A tryptophan set in a strand, with small aliphatic side chains nearby and proline-bearing loops beyond, is the landmark of this site on the TY-Chap N-terminal domain-containing protein from Actinomycetes. The binder is a nanobody, and residues are numbered sequentially along each chain, not by an antibody scheme. All structures and effects here come from computation, not experiment.

The target sequence: MSDWNDFAGRLRRDLADLADEDIVVLVYGVGGVQFAQTPRLLLTEAITGPVHAPPVPEQQYAALVALGWSPPDVPHYTNWHLELPWPATSAQYDATTSRFVQTLRDVLNVPSPSDLAIKAWNDNTHKPLDLAIALSISQ

The starting nanobody: QWQLVESGGGLVQAGGSLRLSCTASGFTVSRHVVGWYRQTAGNEREWVAFIDTFGYTNYADSVKGRFTISRDNAKNTVYLQMNSLKPEDTAVYYCAAYDPTRELRSWGQGTPVTVSS

The predicted pose of the binder on its target:
Amino acid sequence: MSDWNDFAGRLRRDLADLADEDIVVLVYGVGGVQFAQTPRLLLTEAITGPVHAPPVPEQQYAALVALGWSPPDVPHYTNWHLELPWPATSAQYDATTSRFVQTLRDVLNVPSPSDLAIKAWNDNTHKPLDLAIALSISQ
Amino acid sequence: QWQLVESGGGLVQAGGSLRLSCTASGFTVSRHVVGWYRQTAGNEREWVAFIDTFGYTNYADSVKGRFTISRDNAKNTVYLQMNSLKPEDTAVYYCAAYDPTRELRSWGQGTPVTVSS
């Protein structure tokens, strides 16, 4: 099983198990993905770098649109974004997992999940999260 | 308990500069979107700038090129450097922190800025 397939399986489980105010940020270089659980929705985001300087390359922009991301809309959304209802269906979590993996691997060119940095906490309790994807990242 | 304290406001001549500070306690500014808003009497608060969890900045068109938002994680503080000030910048400036989900978590008490012509 590729390390991306293992990461995807772990991410799928983590997405379904998020509690209210769980915040996860996956960082690679100037970009990454992040997601935050609220009582009503799960906010998912892709970060490609500064919105205004330099411009996002045309091919990268098109790839993010094709994956279903909505482009930044400042001040309302600083990043590429997509919201899911909470609770979401199994199909919605599956699609979200695939979108995150394709974004990281194919758009942001992350070589391996072990090249990611993770920041994860609950914003109400301030405690770090115990996520399955941390095992794929920490090696 | 989240708290934000703004400081650095005052009276300044047009063309001058001020630096506002927003110091947080009870949470870590680098984990949140922190923004500046301003308000004149009788009007709704107007968005000015914010800095996100990656450290990337965004500005309202009316201040772009003149104002700079920055963050010092060691001091748990966000700054707004305001240059080339105009009388139209006269307002009470508020800082606010949002979680990554865009829910407003706190407003500070505000710091007044007056730009004389």
């Amino acid at each position: 099983m590729s390390d991306w397939n293992d990461f995807a399986g772990r991410l799928r489980r983590d997405l379904a198990d998020l509690a209210d105010e769980d915040i996860v940020v996956l960082v690679y270089g100037v970009g990454g993905v992040q997601f935050a659980q609220t009582p009503r929705l799960l906010l998912t985001e892709a970060i490609t770098g500064p919105v205004h300087a330099p411009p996002v390359p045309e091919q990268q922009y098109a790839a993010l649109v094709a994956l279903g991301w909505s482009p930044p809309d400042v001040p309302h959304y600083t990043n590429w974004h997509l919201e899911l209802p909470w609770p979401a269906t199994s199909a919605q979590y599956d699609a979200t997992t695939s979108r995150f993996v394709q974004t990281l691997r194919d758009v942001l060119n992350v070589p391996s999940p072990s090249d990611l940095a993770i920041k994860a906490w609950n914003d109400n309790t301030h405690k770090p999260l115990d996520l399955a994807i941390a095992l794929s990242i920490s090696q | 308990q989240w708290q934000l304290v703004e400081s650095g406001g005052g009276l300044v001549q047009a063309g001058g500069s001020l630096r506002l500070s927003c110091t947080a306690s009870g949470f870590t500014v680098s984990r949140h979107v922190v923004g500046w808003y301003r308000q004149t009497a009788g009007n709704e608060r107007e968005w000015v700038a914010f800095i996100d969890t990656f450290g990337y900045t965004n500005y309202a068109d009316s201040v772009k090129g003149r104002f700079t938002i920055s963050r010092d994680n060691a001091k748990n503080t966000v700054y707004l450097q305001m240059n080339s000030l105009k009388p139209e910048d006269t307002a009470v400036y508020y800082c606010a922190a949002y979680d990554p989900t865009r829910e407003l978590r706190s407003w500070g008490q505000g710091t007044p800025v007056t730009v004389s012509s």

That tryptophan is the target's Trp121, and the binder's Arg31, in CDR1, rests against it. CDR2 covers a hydrophobic patch and neighbouring loops, while CDR3 lies over the target's Ile23, Ala36 and Thr38. Each variant is made from and compared with the best design so far, called the incumbent.

Binding of the target after changing Phe50 to Leu is predicted to improve. This CDR2 residue lies against the target's Pro75 and Thr78 in both forms, so the smaller leucine may simply fit better. The binder's Glu103 also ceases to sit near the like-charged target Glu21. Leu50 is carried forward.

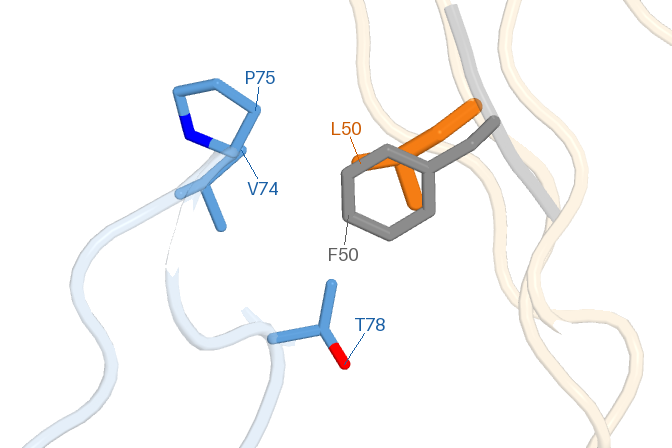
Phe50 (gray) to Leu (orange), with the target's Val74, Pro75 and Thr78 in blue. Only one of the repeated predictions is pictured each time, with dashes for its possible hydrogen bonds; a bond that most other predictions lack is treated as absent in the text.

Changing Leu50 to Phe and Glu103 to Ser is predicted to weaken binding. The variant undoes the previous gain and removes a salt bridge between Glu103, in CDR3, and the target's Arg40. It cannot be placed reliably on the target, and the serine's own effect is unclear. Neither change stays.

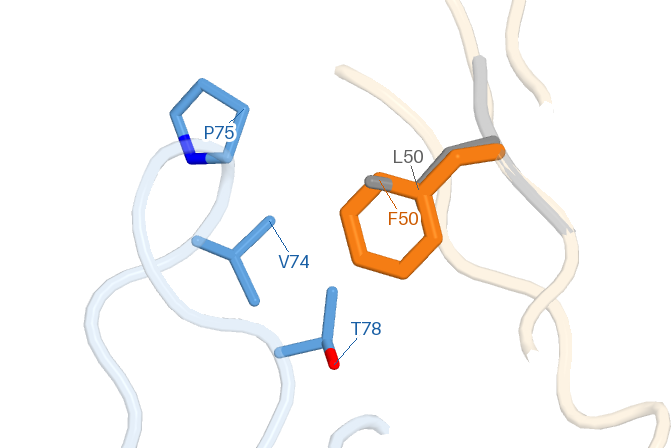
Leu50 to Phe, beside the target's Val74, Pro75 and Thr78.

The binder with Phe54 to Ile is expected to bind far less avidly than the incumbent. This CDR2 ring nestles among the target's Val25, Val27, Val30, Gly31 and Ile47, and with isoleucine no dependable complex emerges. Hydrophobicity alone seems insufficient, since a short, branched chain probably cannot cover what a flat ring does.

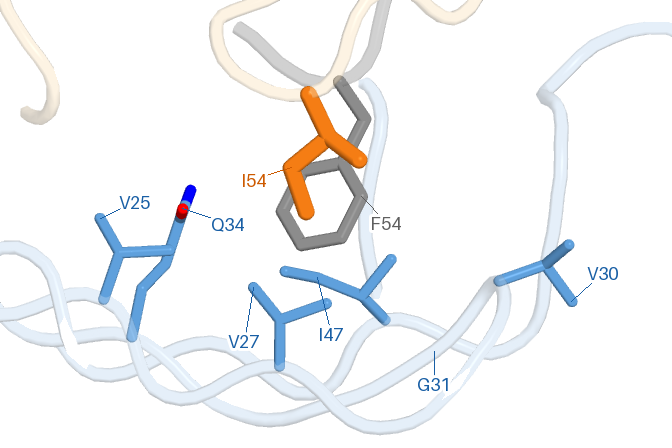
Phe54 to Ile, among the target's Val25, Val27, Val30, Gly31 and Ile47.

Predicted binding with Gly26 to Ala and Phe27 to Tyr holds. In CDR1, the backbone of Gly26 hydrogen-bonds to the target's His126, while Phe27 has no lasting partner. Both replacements only graze His126, which suggests that this bond matters little. The incumbent stays.

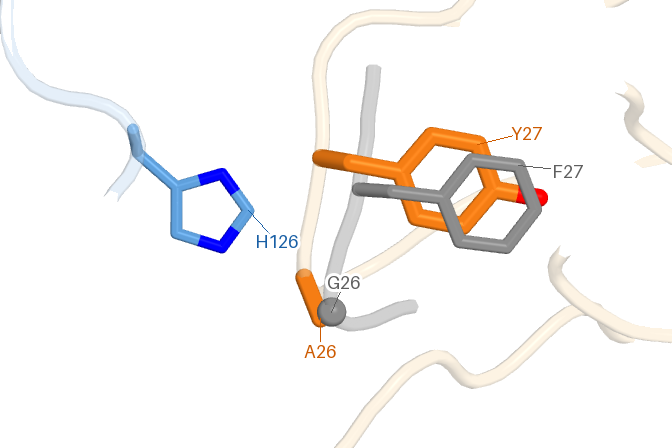
Gly26 to Ala and Phe27 to Tyr, near the target's His126.

Modelled binding after changing Glu103 to Gly deteriorates sharply, and the binder's placement becomes uncertain. Glycine cannot form the salt bridge to the target's Arg40, and it may also loosen the CDR3 backbone. Either effect could account for the loss.

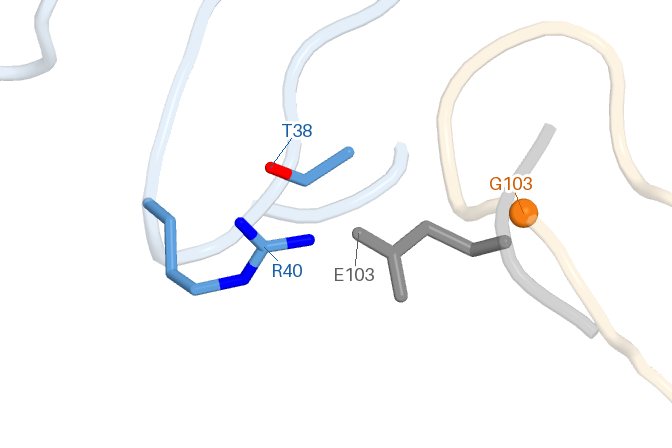
Glu103 to Gly, laid onto the earlier design's pose, with the target's Thr38 and Arg40.

Changing Tyr56 to Met greatly weakens predicted binding. This CDR2 tyrosine hydrogen-bonds to the backbone of the target's Val30 and presses against Val30, Ile47, Gly49 and Pro50. Methionine offers neither a rigid ring nor a hydroxyl, which may be why the variant finds no convincing position.

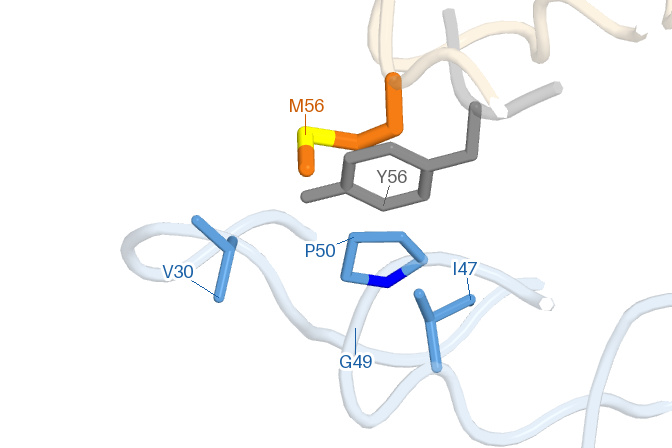
Tyr56 to Met, with the target's Val30, Ile47, Gly49 and Pro50.

The binder with Arg105 to Ser is expected to bind about as avidly as the incumbent. The CDR3 arginine forms salt bridges with the target's Glu21 and Asp123 and a hydrogen bond to Asn124, whereas serine makes no consistent contact. Such polar pairings may barely repay the cost of shedding water. The change is not kept.

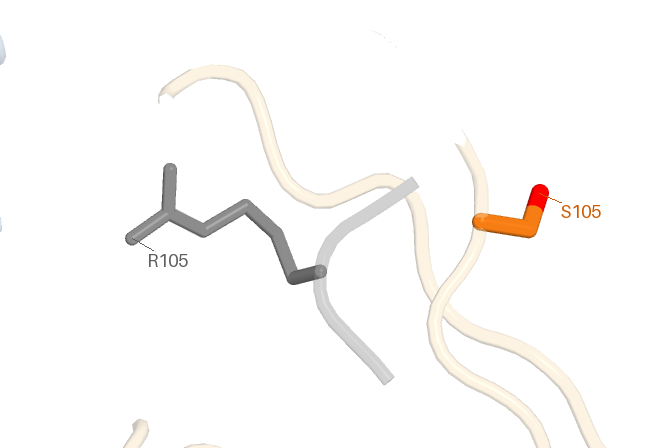
Arg105 to Ser, with the old binder laid onto the new pose and no target residue close enough to draw.

Computed binding with Phe27 to Leu and Asn58 to Asp worsens greatly, leaving no trustworthy complex. Phe27 has no regular target contact, while Asn58, in CDR2, leans on the target's Val74. A charge beside that nonpolar side chain could be costly, or leucine could disturb the shape of CDR1. This variant cannot separate the two.

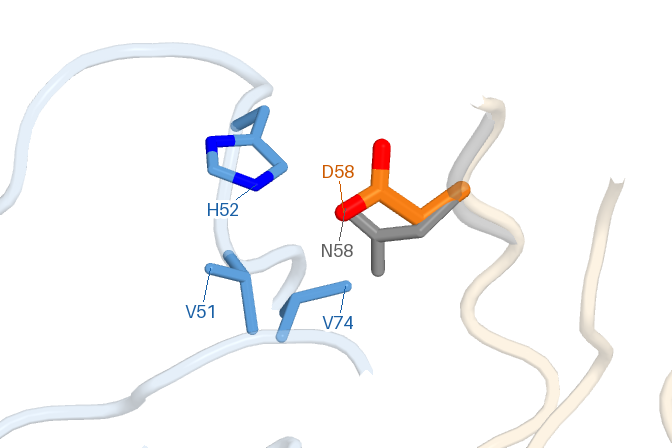
Asn58 to Asp, laid onto the earlier design's pose, with the target's Val51, His52 and Val74.

Binding after changing Leu50 to Tyr is predicted to deteriorate severely. Leucine sits against the target's Pro75 and Thr78, but the tyrosine variant has no well-defined placement. Since phenylalanine also trails leucine, the space seems to suit an aliphatic chain better than an aromatic ring.

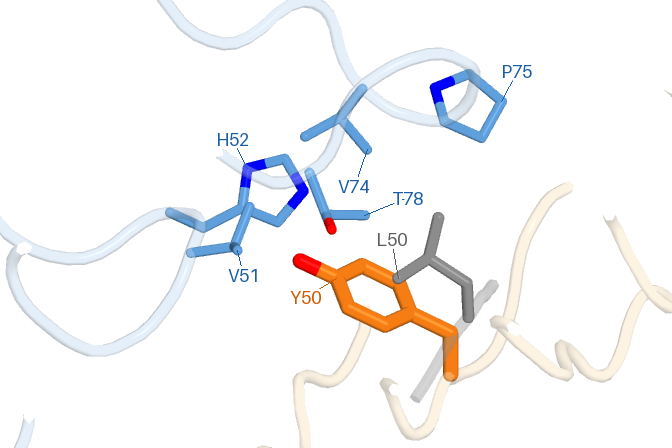
Leu50 to Tyr, with the target's Val51, His52, Val74, Pro75 and Thr78.

Changing Gly26 to Thr and Pro100 to Trp improves predicted binding. Pro100, in CDR3, meets only the target's Ile23, whereas tryptophan spreads across Ile23, Gln34, Ala36 and Trp121. Thr26 gives up the backbone bond to the target's His126. Elsewhere, the target's Glu21 loses both its like-charge encounter with the binder's Asp99 and its salt bridge to Arg105, and the binder's Thr101 leaves target Ala36. The broader packing is an attractive explanation, but the changes arrive together, and both are carried forward.

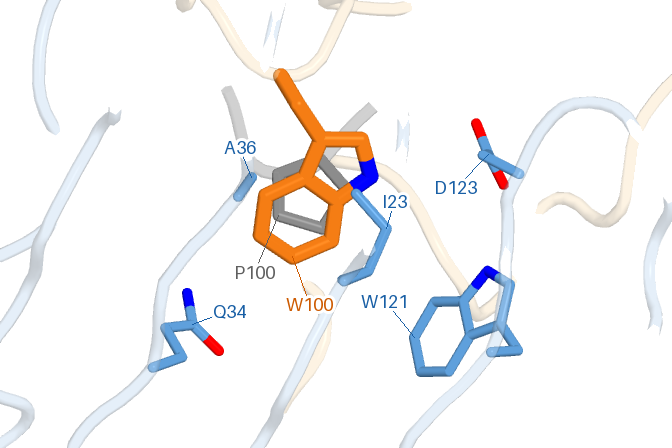
Pro100 to Trp, with the target's Ile23, Gln34, Ala36 and Trp121.

The binder with Arg31 to Phe and Asp52 to Gly is expected to bind much less avidly than the incumbent. Phe31 keeps the contact with the target's Trp121 and adds Lys119, while Gly52, in CDR2, loses only a light touch on the target's Thr78 and Asn79. These contacts do not explain so large a loss, although glycine might unsettle the loop.

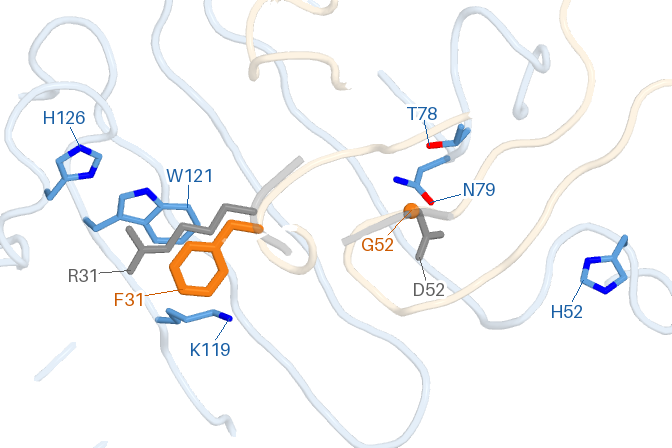
Arg31 to Phe and Asp52 to Gly, with the target's Thr78, Asn79, Lys119 and Trp121.

Modelled binding with Glu103 to Trp holds. In the present incumbent the glutamate only brushes the target's Arg40, and tryptophan does likewise. The charge therefore looks dispensable here, though it may have mattered in the earlier background where glycine was tried. Glu103 stays.

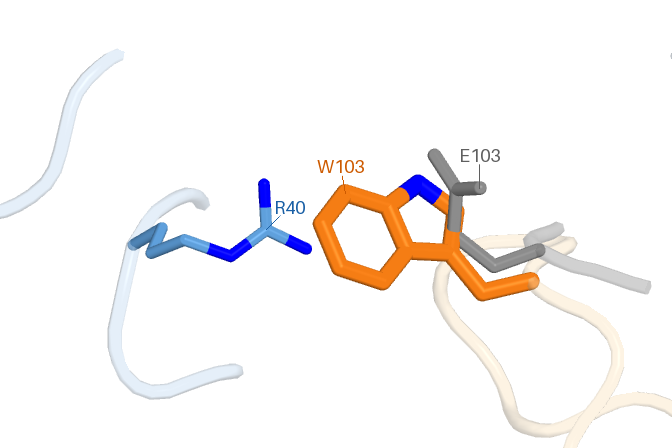
Glu103 to Trp, near the target's Arg40.

Predicted binding after changing Tyr56 to Phe and Arg102 to Ser deteriorates steeply, with no reliable arrangement of the two chains. Phenylalanine lacks the hydroxyl that can bond to the backbone of the target's Val30. Serine is too short and uncharged to replace Arg102, which reaches from CDR3 along the target's Leu43 and Tyr77 and forms a salt bridge with Glu45. Either loss, or both, may be responsible.

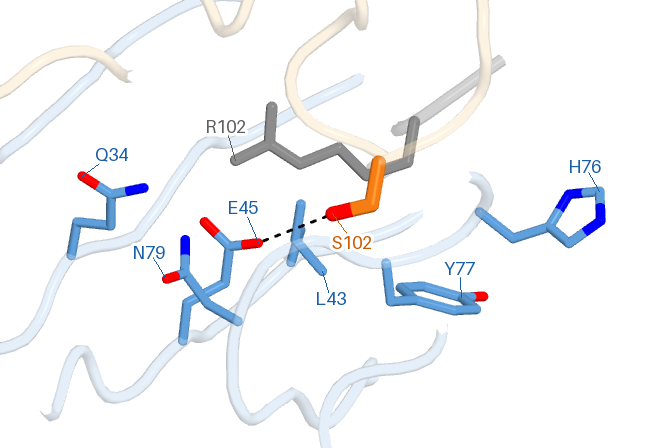
Arg102 to Ser, with target residues including Leu43, Glu45 and Tyr77.

Changing Arg31 to Asn and Thr101 to Ser greatly improves predicted binding. Asn31 still rests on the target's Trp121 and adds a hydrogen bond to Lys119. Ser101, in CDR3, lies against the target's Thr38, as threonine did. The new bond is the visible difference, but a paired change cannot establish it as the cause. Both changes join the incumbent.

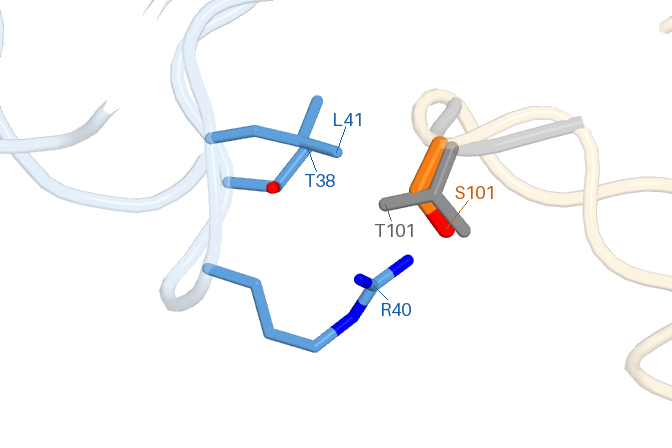
Thr101 to Ser, with the target's Thr38, Arg40 and Leu41.

The binder with Ser101 to Gln is expected to bind about as avidly as the incumbent. Glutamine keeps the contact with the target's Thr38, adds a hydrogen bond to it and reaches Leu41. The cost of ordering a longer side chain may cancel those gains, and Ser101 remains.

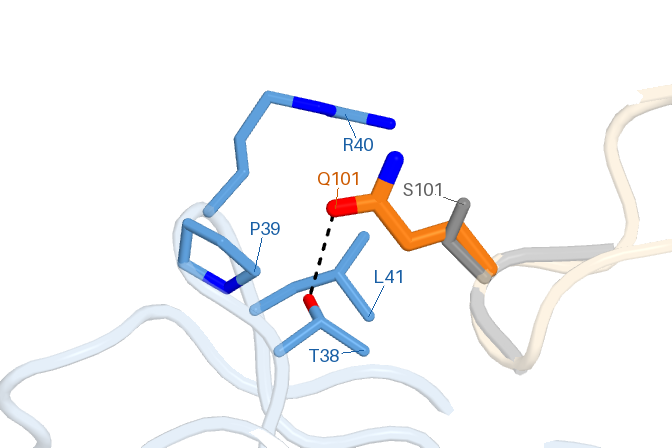
Ser101 to Gln, with the target's Thr38, Pro39, Arg40 and Leu41.

Computed binding with Trp100 to Pro worsens. Proline retains the target's Ile23 and Trp121 but loses Gln34 and Ala36, and the binder's Arg102 slips off the target's Leu43 and Tyr77. New packing of the binder's Trp2 and His32 against target Asp123, and of Trp2 against target His126, does not compensate. This lone reversal shows that Trp100 contributes, probably by covering more of the strand surface.

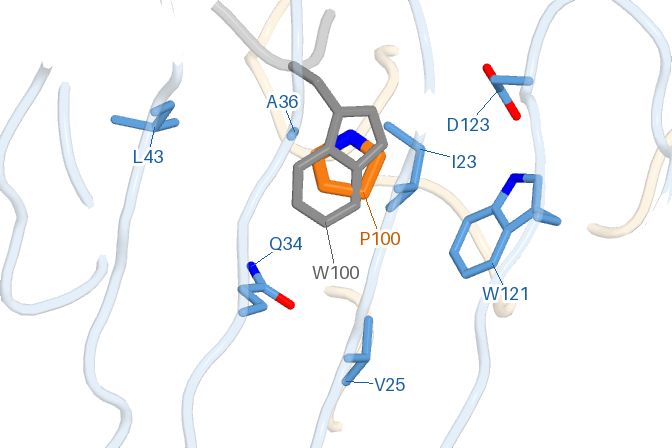
Trp100 to Pro, with target residues including Ile23, Gln34, Ala36 and Trp121.

Binding after changing Asn31 to Arg is predicted to remain comparable. Arginine still lies on the target's Trp121, and the hydrogen bond to Lys119 goes at no evident cost. This points to Thr101 to Ser as the main source of the earlier large gain, which the contacts do not explain. Since glutamine also serves at 101, the drawback of threonine may be its branching near the backbone. Asn31 stays.

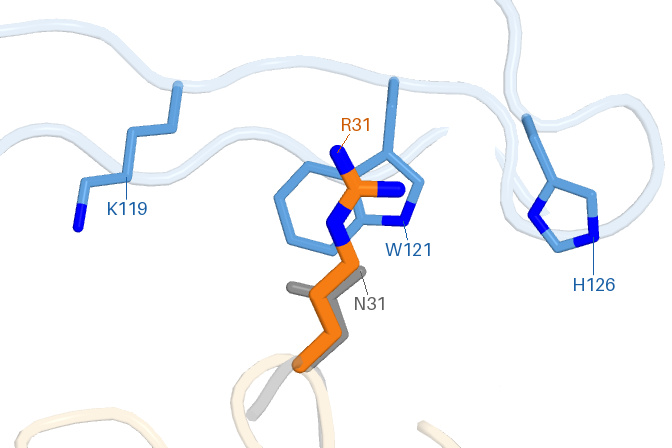
Asn31 to Arg, with the target's Lys119, Trp121 and His126.

Changing Thr26 to Gly and Trp100 to Pro greatly weakens predicted binding. Proline now meets only the target's Ile23, and glycine skims the target's His126. The loss exceeds that from proline alone, so Thr26 appears to help despite having no persistent target contact, perhaps through the conformation of CDR1. Neither reversal is kept.

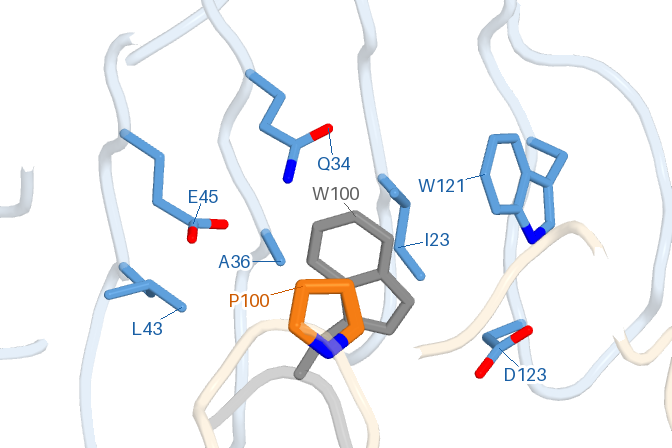
Trp100 to Pro, with target residues including Ile23, Gln34, Ala36, Glu45 and Trp121.

The best design overall carries Gly26 to Thr, Arg31 to Asn, Phe50 to Leu, Pro100 to Trp and Thr101 to Ser. It is predicted to bind far better than the starting nanobody, and its interface is modelled with confidence.

Its sequence: QWQLVESGGGLVQAGGSLRLSCTASTFTVSNHVVGWYRQTAGNEREWVALIDTFGYTNYADSVKGRFTISRDNAKNTVYLQMNSLKPEDTAVYYCAAYDWSRELRSWGQGTPVTVSS

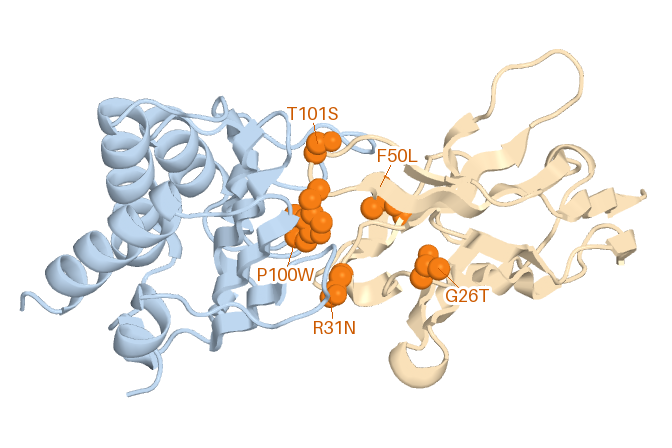
The whole final complex, with the target pale blue, the binder pale orange and side chains that differ from the start as orange spheres.

For this target, the predictions favor well-fitted hydrophobic packing from CDR2 and CDR3. In the binder, that means a phenyl ring at 54 for the valine-rich patch, tyrosine at 56 beside the target's Val30, leucine at 50 against the target's Pro75 and Thr78, and tryptophan at 100 spanning the target's Ile23 and Trp121. They prefer serine or glutamine to threonine at binder position 101, lean toward threonine over glycine at 26, and accept asparagine or arginine at 31. The binder's Arg102, paired with target Glu45, is prudent to keep, as are its Asp52 and Asn58, though each was changed only alongside another residue.

The charges at binder positions 103 and 105 each look expendable in at least one background, so a modelled salt bridge is not in itself a sign of importance. What the predictions disfavor in the binder is an aromatic ring at 50, a non-aromatic substitute at 54 or 56, proline at 100 and glycine at 103.